Scientist: The target is the addiction module toxin RelE, from bacteria: MQTVVETPTYLSAAEKLFSEEERADIVLTVAADPEYGEVMKGTGGFRKFRVARGGKGKSGGARVIYIQRDNTVPVFLIAVFPKNEKENLTKAERNALKKRADTIFENYRRR

The starting nanobody, numbered sequentially along its chain, is: QVQLQESGGGLVQAGGSLRLSCAASGNTSSLRVMGWYRQAPGKEREFVAAISRDGRTAYADSVKGRFTISRDNAKNTVYLQMNSLKPEDTAVYYCASLASGYWGQGTQVTVSS

In silico complex, binder last:
Amino acid sequence: MQTVVETPTYLSAAEKLFSEEERADIVLTVAADPEYGEVMKGTGGFRKFRVARGGKGKSGGARVIYIQRDNTVPVFLIAVFPKNEKENLTKAERNALKKRADTIFENYRRR
Amino acid sequence: QVQLQESGGGLVQAGGSLRLSCAASGNTSSLRVMGWYRQAPGKEREFVAAISRDGRTAYADSVKGRFTISRDNAKNTVYLQMNSLKPEDTAVYYCASLASGYWGQGTQVTVSS
């Protein structure tokens, strides 16, 4: 069963970067097409895509990272970064994302 | 705490129409993106449509042009207008609060040929 869940860490970052309307558009995009984002190789199911940030002067896009594993759990929005950050994560950062995702899925399955 | 309750399901002939409603109660100020999913027997639950608080929408390709999602924020209610129904639309339809993960109990829609 698939819906979209904003993790607390993601939501905290997204609230600083986006309006409520922009955050809703991210949820709509992923809900309508869970495979929208580009697969991040070597991460075990993470995907990324860019989102434009409206309204505040300069083009301030951001990159959303989410994980899709299977249809028995939600798609989880994991992280979001401003455009001027690195396009690809280091191996250590990717390993940290995997650990965060495993924790999130275990907490979800426990309930 | 949020509770979602669907209504409006039933039996209809192919080509017909139904309107589903989803009433939300409880702490509804947290409900930003609402939507509909469906599950046919022996199949996985699939996305149908979603709507943001300010009226932005998304639809599955299989229902575009036939289904319309809308919401009345004053009534905390989300609607799914289903036109030109096909037997393939037969499923249990679930209302959901997407970002927060609440689900309704589902309402059966059966489209006869």

Colleague: All effects on binding here are estimated from computed structures, and none has been tested experimentally.

Scientist: What does L98W do, in the binder's CDR3?

Colleague: It is predicted to be very harmful. L98 rests against the target's V27, whereas with tryptophan the complex cannot be modeled with confidence. The large ring system may not fit where leucine does. The starting design remains the parent, the best design so far, on which each step builds.

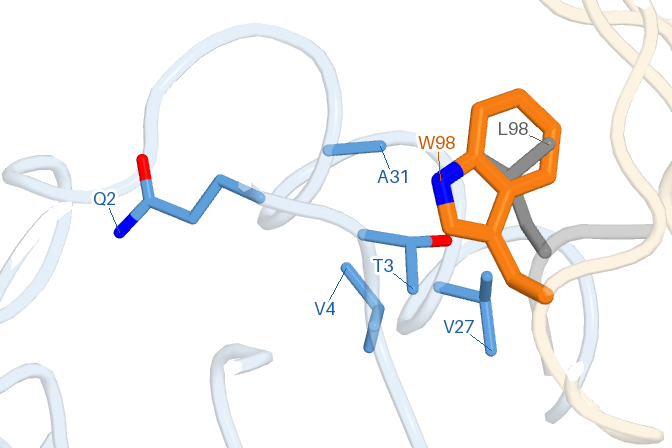
L98W is overlaid on the parent's pose near target Q2, T3, V4, V27 and A31, with the old side chain gray, the new one orange and target residues blue. In every panel, a dashed line is a polar contact in that particular model; some don't hold up in repeat predictions, and the text doesn't count them.

Scientist: How about R53G, in CDR2?

Colleague: Expect a much weaker binder. R53 forms a salt bridge with E20 on a target helix, and the glycine variant has no reliable pose. Glycine gives up the positive charge and can loosen the loop, and either might matter.

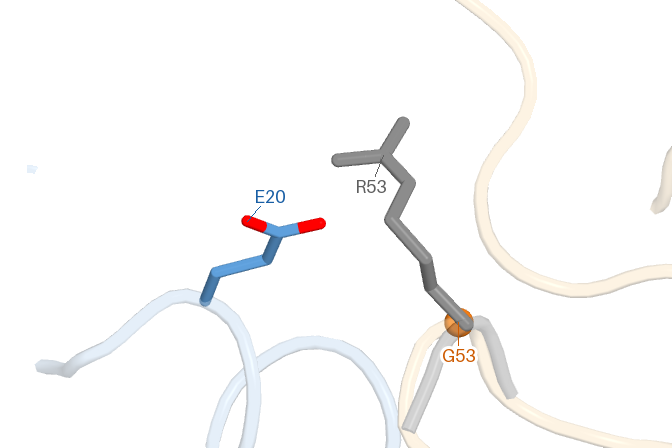
R53G is overlaid on the parent's pose beside target E20.

Scientist: And R53L at the same position?

Colleague: That too is predicted to be strongly deleterious, with no dependable placement on the target. Leucine keeps a sizable side chain but cannot pair with the target's E20. Together, these swaps suggest that the charge matters and bulk alone cannot replace it. R53 stays.

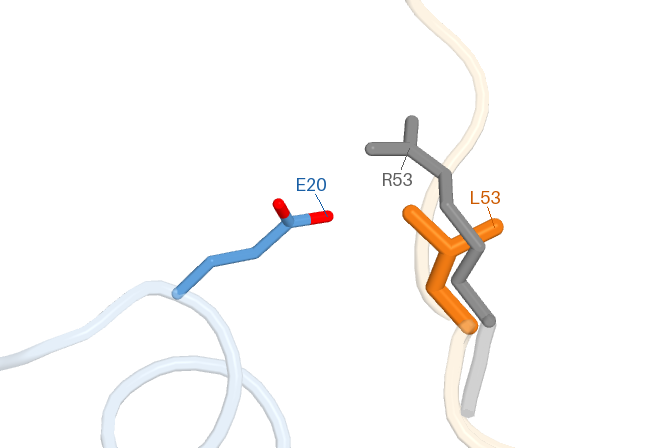
R53L is shown on the parent's pose next to target E20.

Scientist: What happens with R32Y, in CDR1?

Colleague: This swap is predicted to be beneficial. The binder's R32 makes a salt bridge with the target's E6 but also lies near the target's R23, a like charge. Tyrosine hydrogen bonds to both and packs against target E6, E20, R23 and A24. An uncharged ring with a hydroxyl seems to suit a patch of mixed charge, since it can engage either sign without repulsion. The R32Y design becomes the parent.

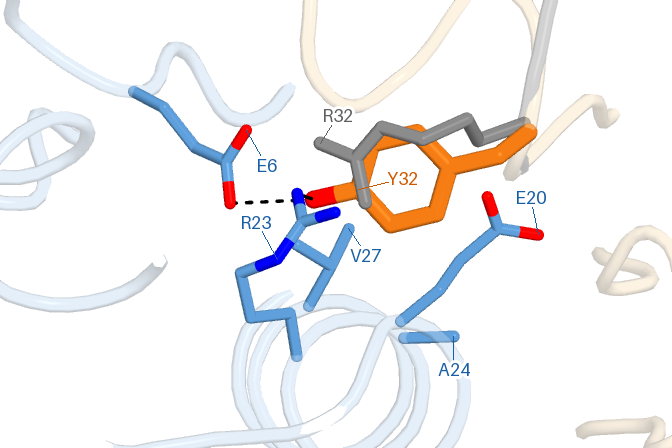
R32Y is shown among target E6, E20, R23, A24 and V27.

Scientist: Suppose that position then changes again, with Y32D.

Colleague: The result is expected to be a far weaker binder. Where tyrosine links the target's E6 and R23, aspartate yields no trustworthy pose. It could in principle pair with R23, but it is short, lacks the ring's packing surface and probably repels the target's E6 and E20. We keep tyrosine.

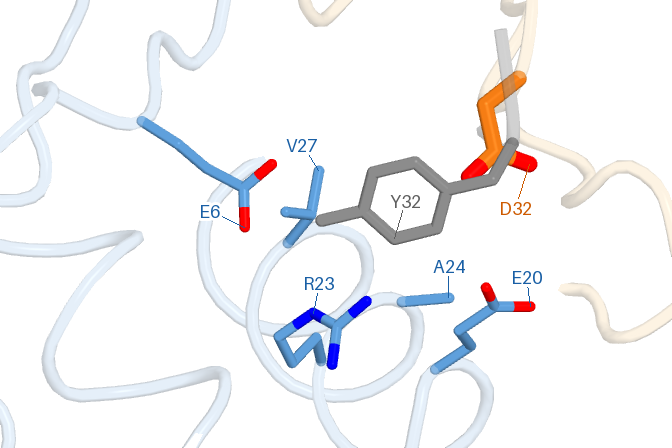
Y32D is shown with target E6, E20, R23, A24 and V27.

Scientist: What about A96R, at the base of CDR3?

Colleague: The prediction is that it is very harmful. A96 only grazes the target's T3, and with arginine the binder finds no convincing position. A long, charged side chain may have no room beside the target's N-terminal segment. Light contact does not necessarily mean free space.

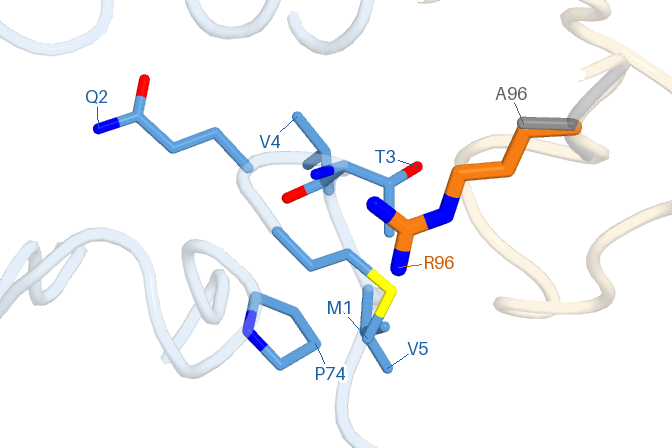
A96R is overlaid on the parent's pose near target M1, Q2, T3, V4, V5 and P74.

Scientist: How does L98I fare?

Colleague: It is predicted to be helpful. In this parent, L98 packs against the target's V27 and shares a backbone hydrogen bond with the target's V4. Isoleucine instead packs against V4, which lies in a strand. Those contacts alone do not explain the gain, though a compact side chain branched near the backbone may fit better beside that strand. The parent now carries R32Y+L98I.

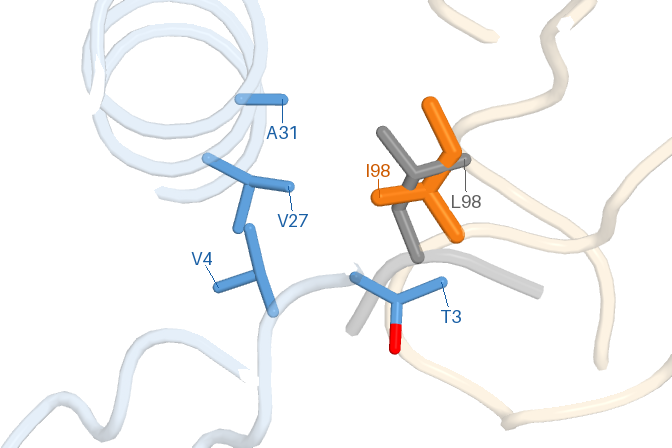
L98I is shown beside target T3, V4, V27 and A31.

Scientist: What comes of D54L, in CDR2?

Colleague: We expect a stronger binder. D54 presses against the target's E21, putting negative charges close together. Leucine keeps the packing and adds a hydrogen bond to E21 through its backbone. The binder's S52 and the backbone of R53 also gain hydrogen bonds to that glutamate. Removing the repulsion plausibly lets the loop settle around it. This swap joins the parent, giving R32Y+D54L+L98I.

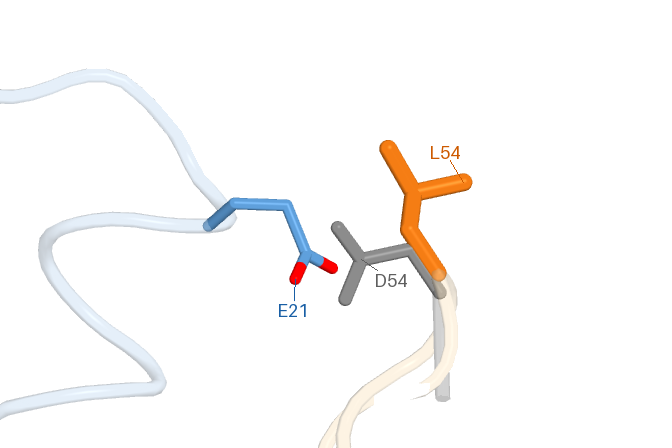
D54L is shown next to target E21.

Scientist: And R56I, further along that loop?

Colleague: That one is predicted to be highly deleterious. R56 forms salt bridges with the target's E21 and D25, packs against both and hydrogen bonds to the backbone of E21. With isoleucine, no credible pose emerges. This acidic face of the helix appears to need a long, positive partner, so arginine stays.

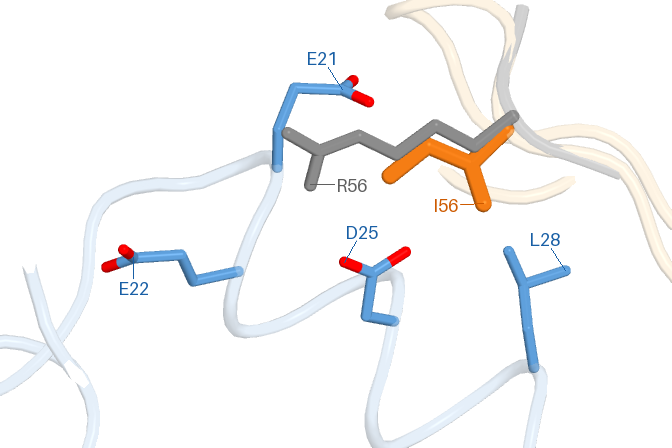
R56I is overlaid on the parent's pose near target E21, E22, D25 and L28.

Scientist: What is the effect of A58W, also in CDR2?

Colleague: It is expected to make a much weaker binder. Tryptophan packs against the target's L28, just as alanine does, but the surroundings shift. The binder's A50 gains contact with L28 and its I98 with the target's V27, while its V33 loses V27. The backbones of binder R53 and L54 also lose their hydrogen bonds to target E21. The bulky ring may be nudging CDR2 out of place.

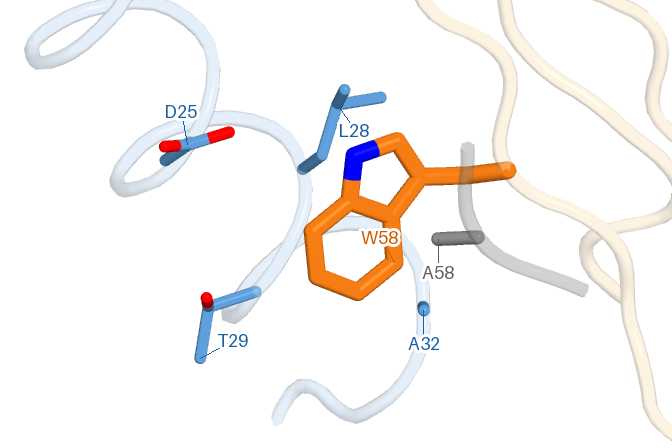
A58W is shown with target D25, L28, T29 and A32.

Scientist: What about its neighbor, with Y59N?

Colleague: That is predicted to be neutral. Neither tyrosine nor asparagine makes lasting contact with the target. The binder's R56 loses its packing on target E21 and its hydrogen bond to that residue's backbone, apparently at little cost. The parent keeps Y59.

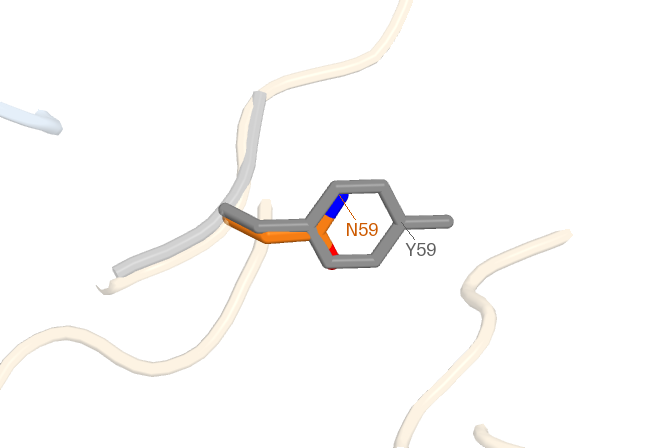
Y59N is shown with no target residue close enough to draw.

Scientist: Does S100R, in CDR3, change anything?

Colleague: It is predicted to be harmless, with no clear gain. Serine just brushes the target's Q2, while arginine reaches the target's E6 and forms a salt bridge. The contacts do not show why this brings no benefit, though the cost of ordering and desolvating an arginine may offset the attraction. The swap is not carried forward.

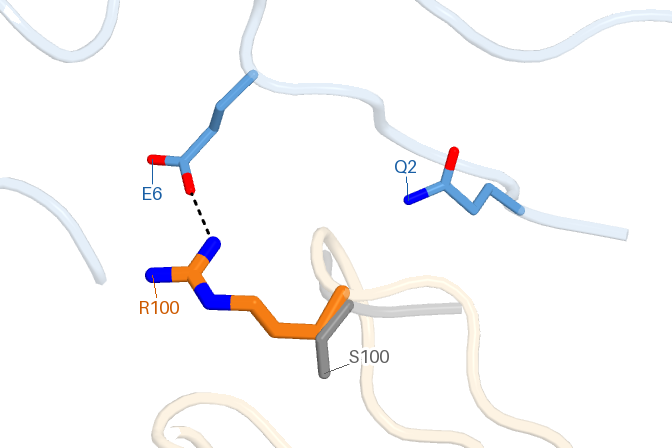
S100R is shown near target Q2 and E6.

Scientist: How does A50N, at the start of CDR2, turn out?

Colleague: A far weaker binder is expected. Alanine lightly touches the target's L28, and the asparagine variant cannot be placed reliably. The nearby target surface is hydrophobic, so a larger, polar amide may be crowded there and left without hydrogen bonding partners.

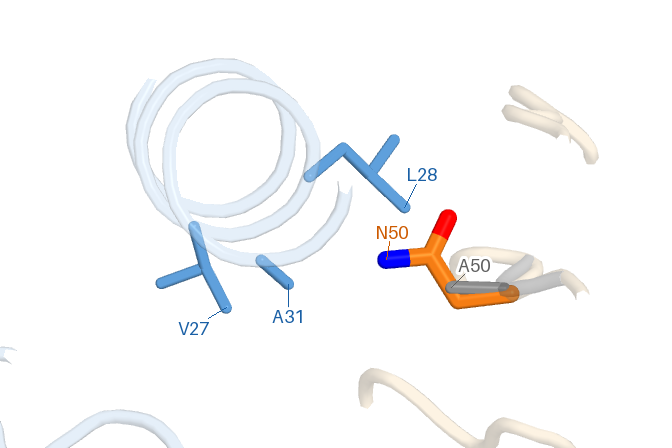
A50N is overlaid on the parent's pose near target V27, L28 and A31.

Scientist: And S52P, in the same loop?

Colleague: The swap is predicted to be harmful. Serine hydrogen bonds to the target's E21, whereas proline packs against target A24 and L28. The binder's R56 also gains contact with L28, but R53 loses its packing on target E20 and its backbone hydrogen bond to E21. In the framework, binder E44 no longer packs against target N71. The added hydrophobic contact seems a poor trade for the polar network around E21, so serine remains.

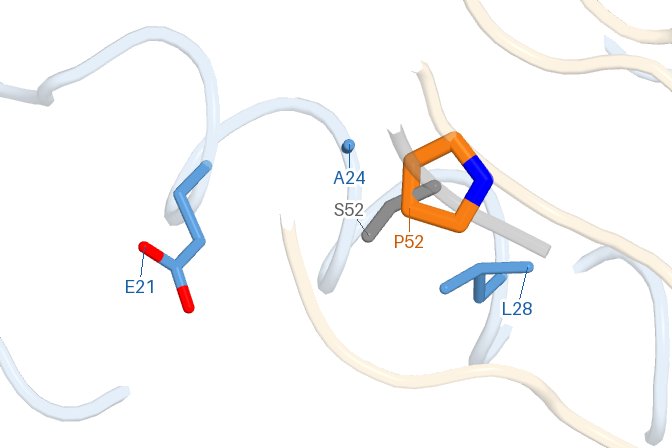
S52P is shown with target E21, A24 and L28.

Scientist: What does A99I do in CDR3?

Colleague: Its predicted effect is neutral. In this parent, alanine only skims target Q2, V4, E6 and V27. Isoleucine packs against V4, E6 and V27 and makes a backbone hydrogen bond to Q2. Meanwhile, binder Y32 trades its hydrogen bond to E6 for one to the backbone of target A24. Binder E44 loses its packing on target N71, and binder R53 its backbone bond to target E21. Gains and losses appear to cancel, and the parent is unchanged.

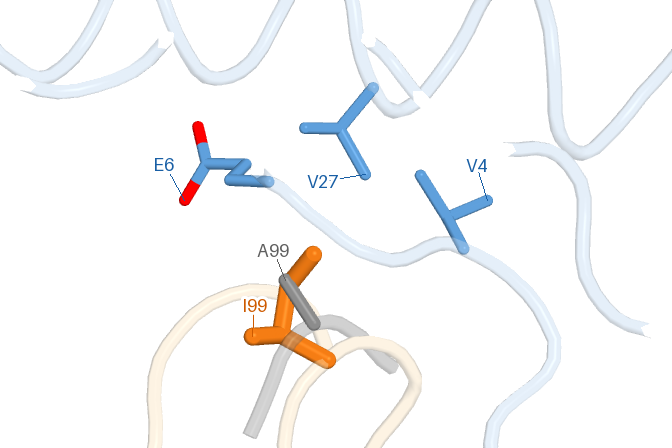
A99I is shown beside target V4, E6 and V27.

Scientist: What about I98V?

Colleague: It is predicted to be harmless, though no improvement. Isoleucine here packs against target V4 and A31. The shorter valine keeps V4, adds a backbone hydrogen bond with it and gives up A31. Both residues branch near the backbone, which may be the shape this spot prefers. The parent keeps isoleucine.

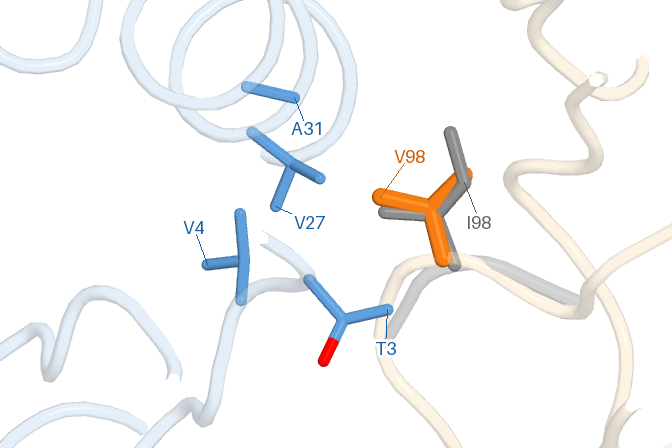
I98V is shown with target T3, V4, V27 and A31.

Scientist: Which design comes out best overall?

Colleague: R32Y+D54L+L98I is expected to be a much stronger binder than the start, although confidence in its modeled interface is only moderate. Its sequence is: QVQLQESGGGLVQAGGSLRLSCAASGNTSSLYVMGWYRQAPGKEREFVAAISRLGRTAYADSVKGRFTISRDNAKNTVYLQMNSLKPEDTAVYYCASIASGYWGQGTQVTVSS

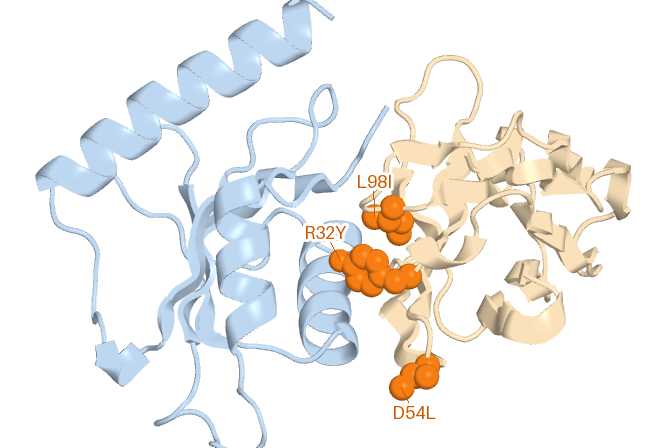
The final complex shows the target in pale blue and the binder in pale orange, with side chains that differ from the start as orange spheres.

Scientist: So what does this target want from a binder?

Colleague: Along the target's acidic E20, E21 and D25, the predictions favor arginines at binder positions 53 and 56, a small hydrogen bonding serine at 52, and an uncharged leucine over aspartate at 54. Between the target's oppositely charged E6 and R23, they favor tyrosine at binder position 32. Beside the target's V4, they favor isoleucine or valine at 98.

Binder V33 and F47 cover the hydrophobic stretch of the target helix from A24 to A32, while binder Y37, E44, R45 and W103 meet the target's N-terminus and N71. No swap probes these, so their importance is inferred from contacts alone.

The predictions favor keeping binder positions 50, 58 and 96 small, while 59, 99 and 100 tolerate the swaps tried without gaining from them. They argue against aspartate at 32, proline at 52, tryptophan at 58 or 98, and removing either of the CDR2 arginines.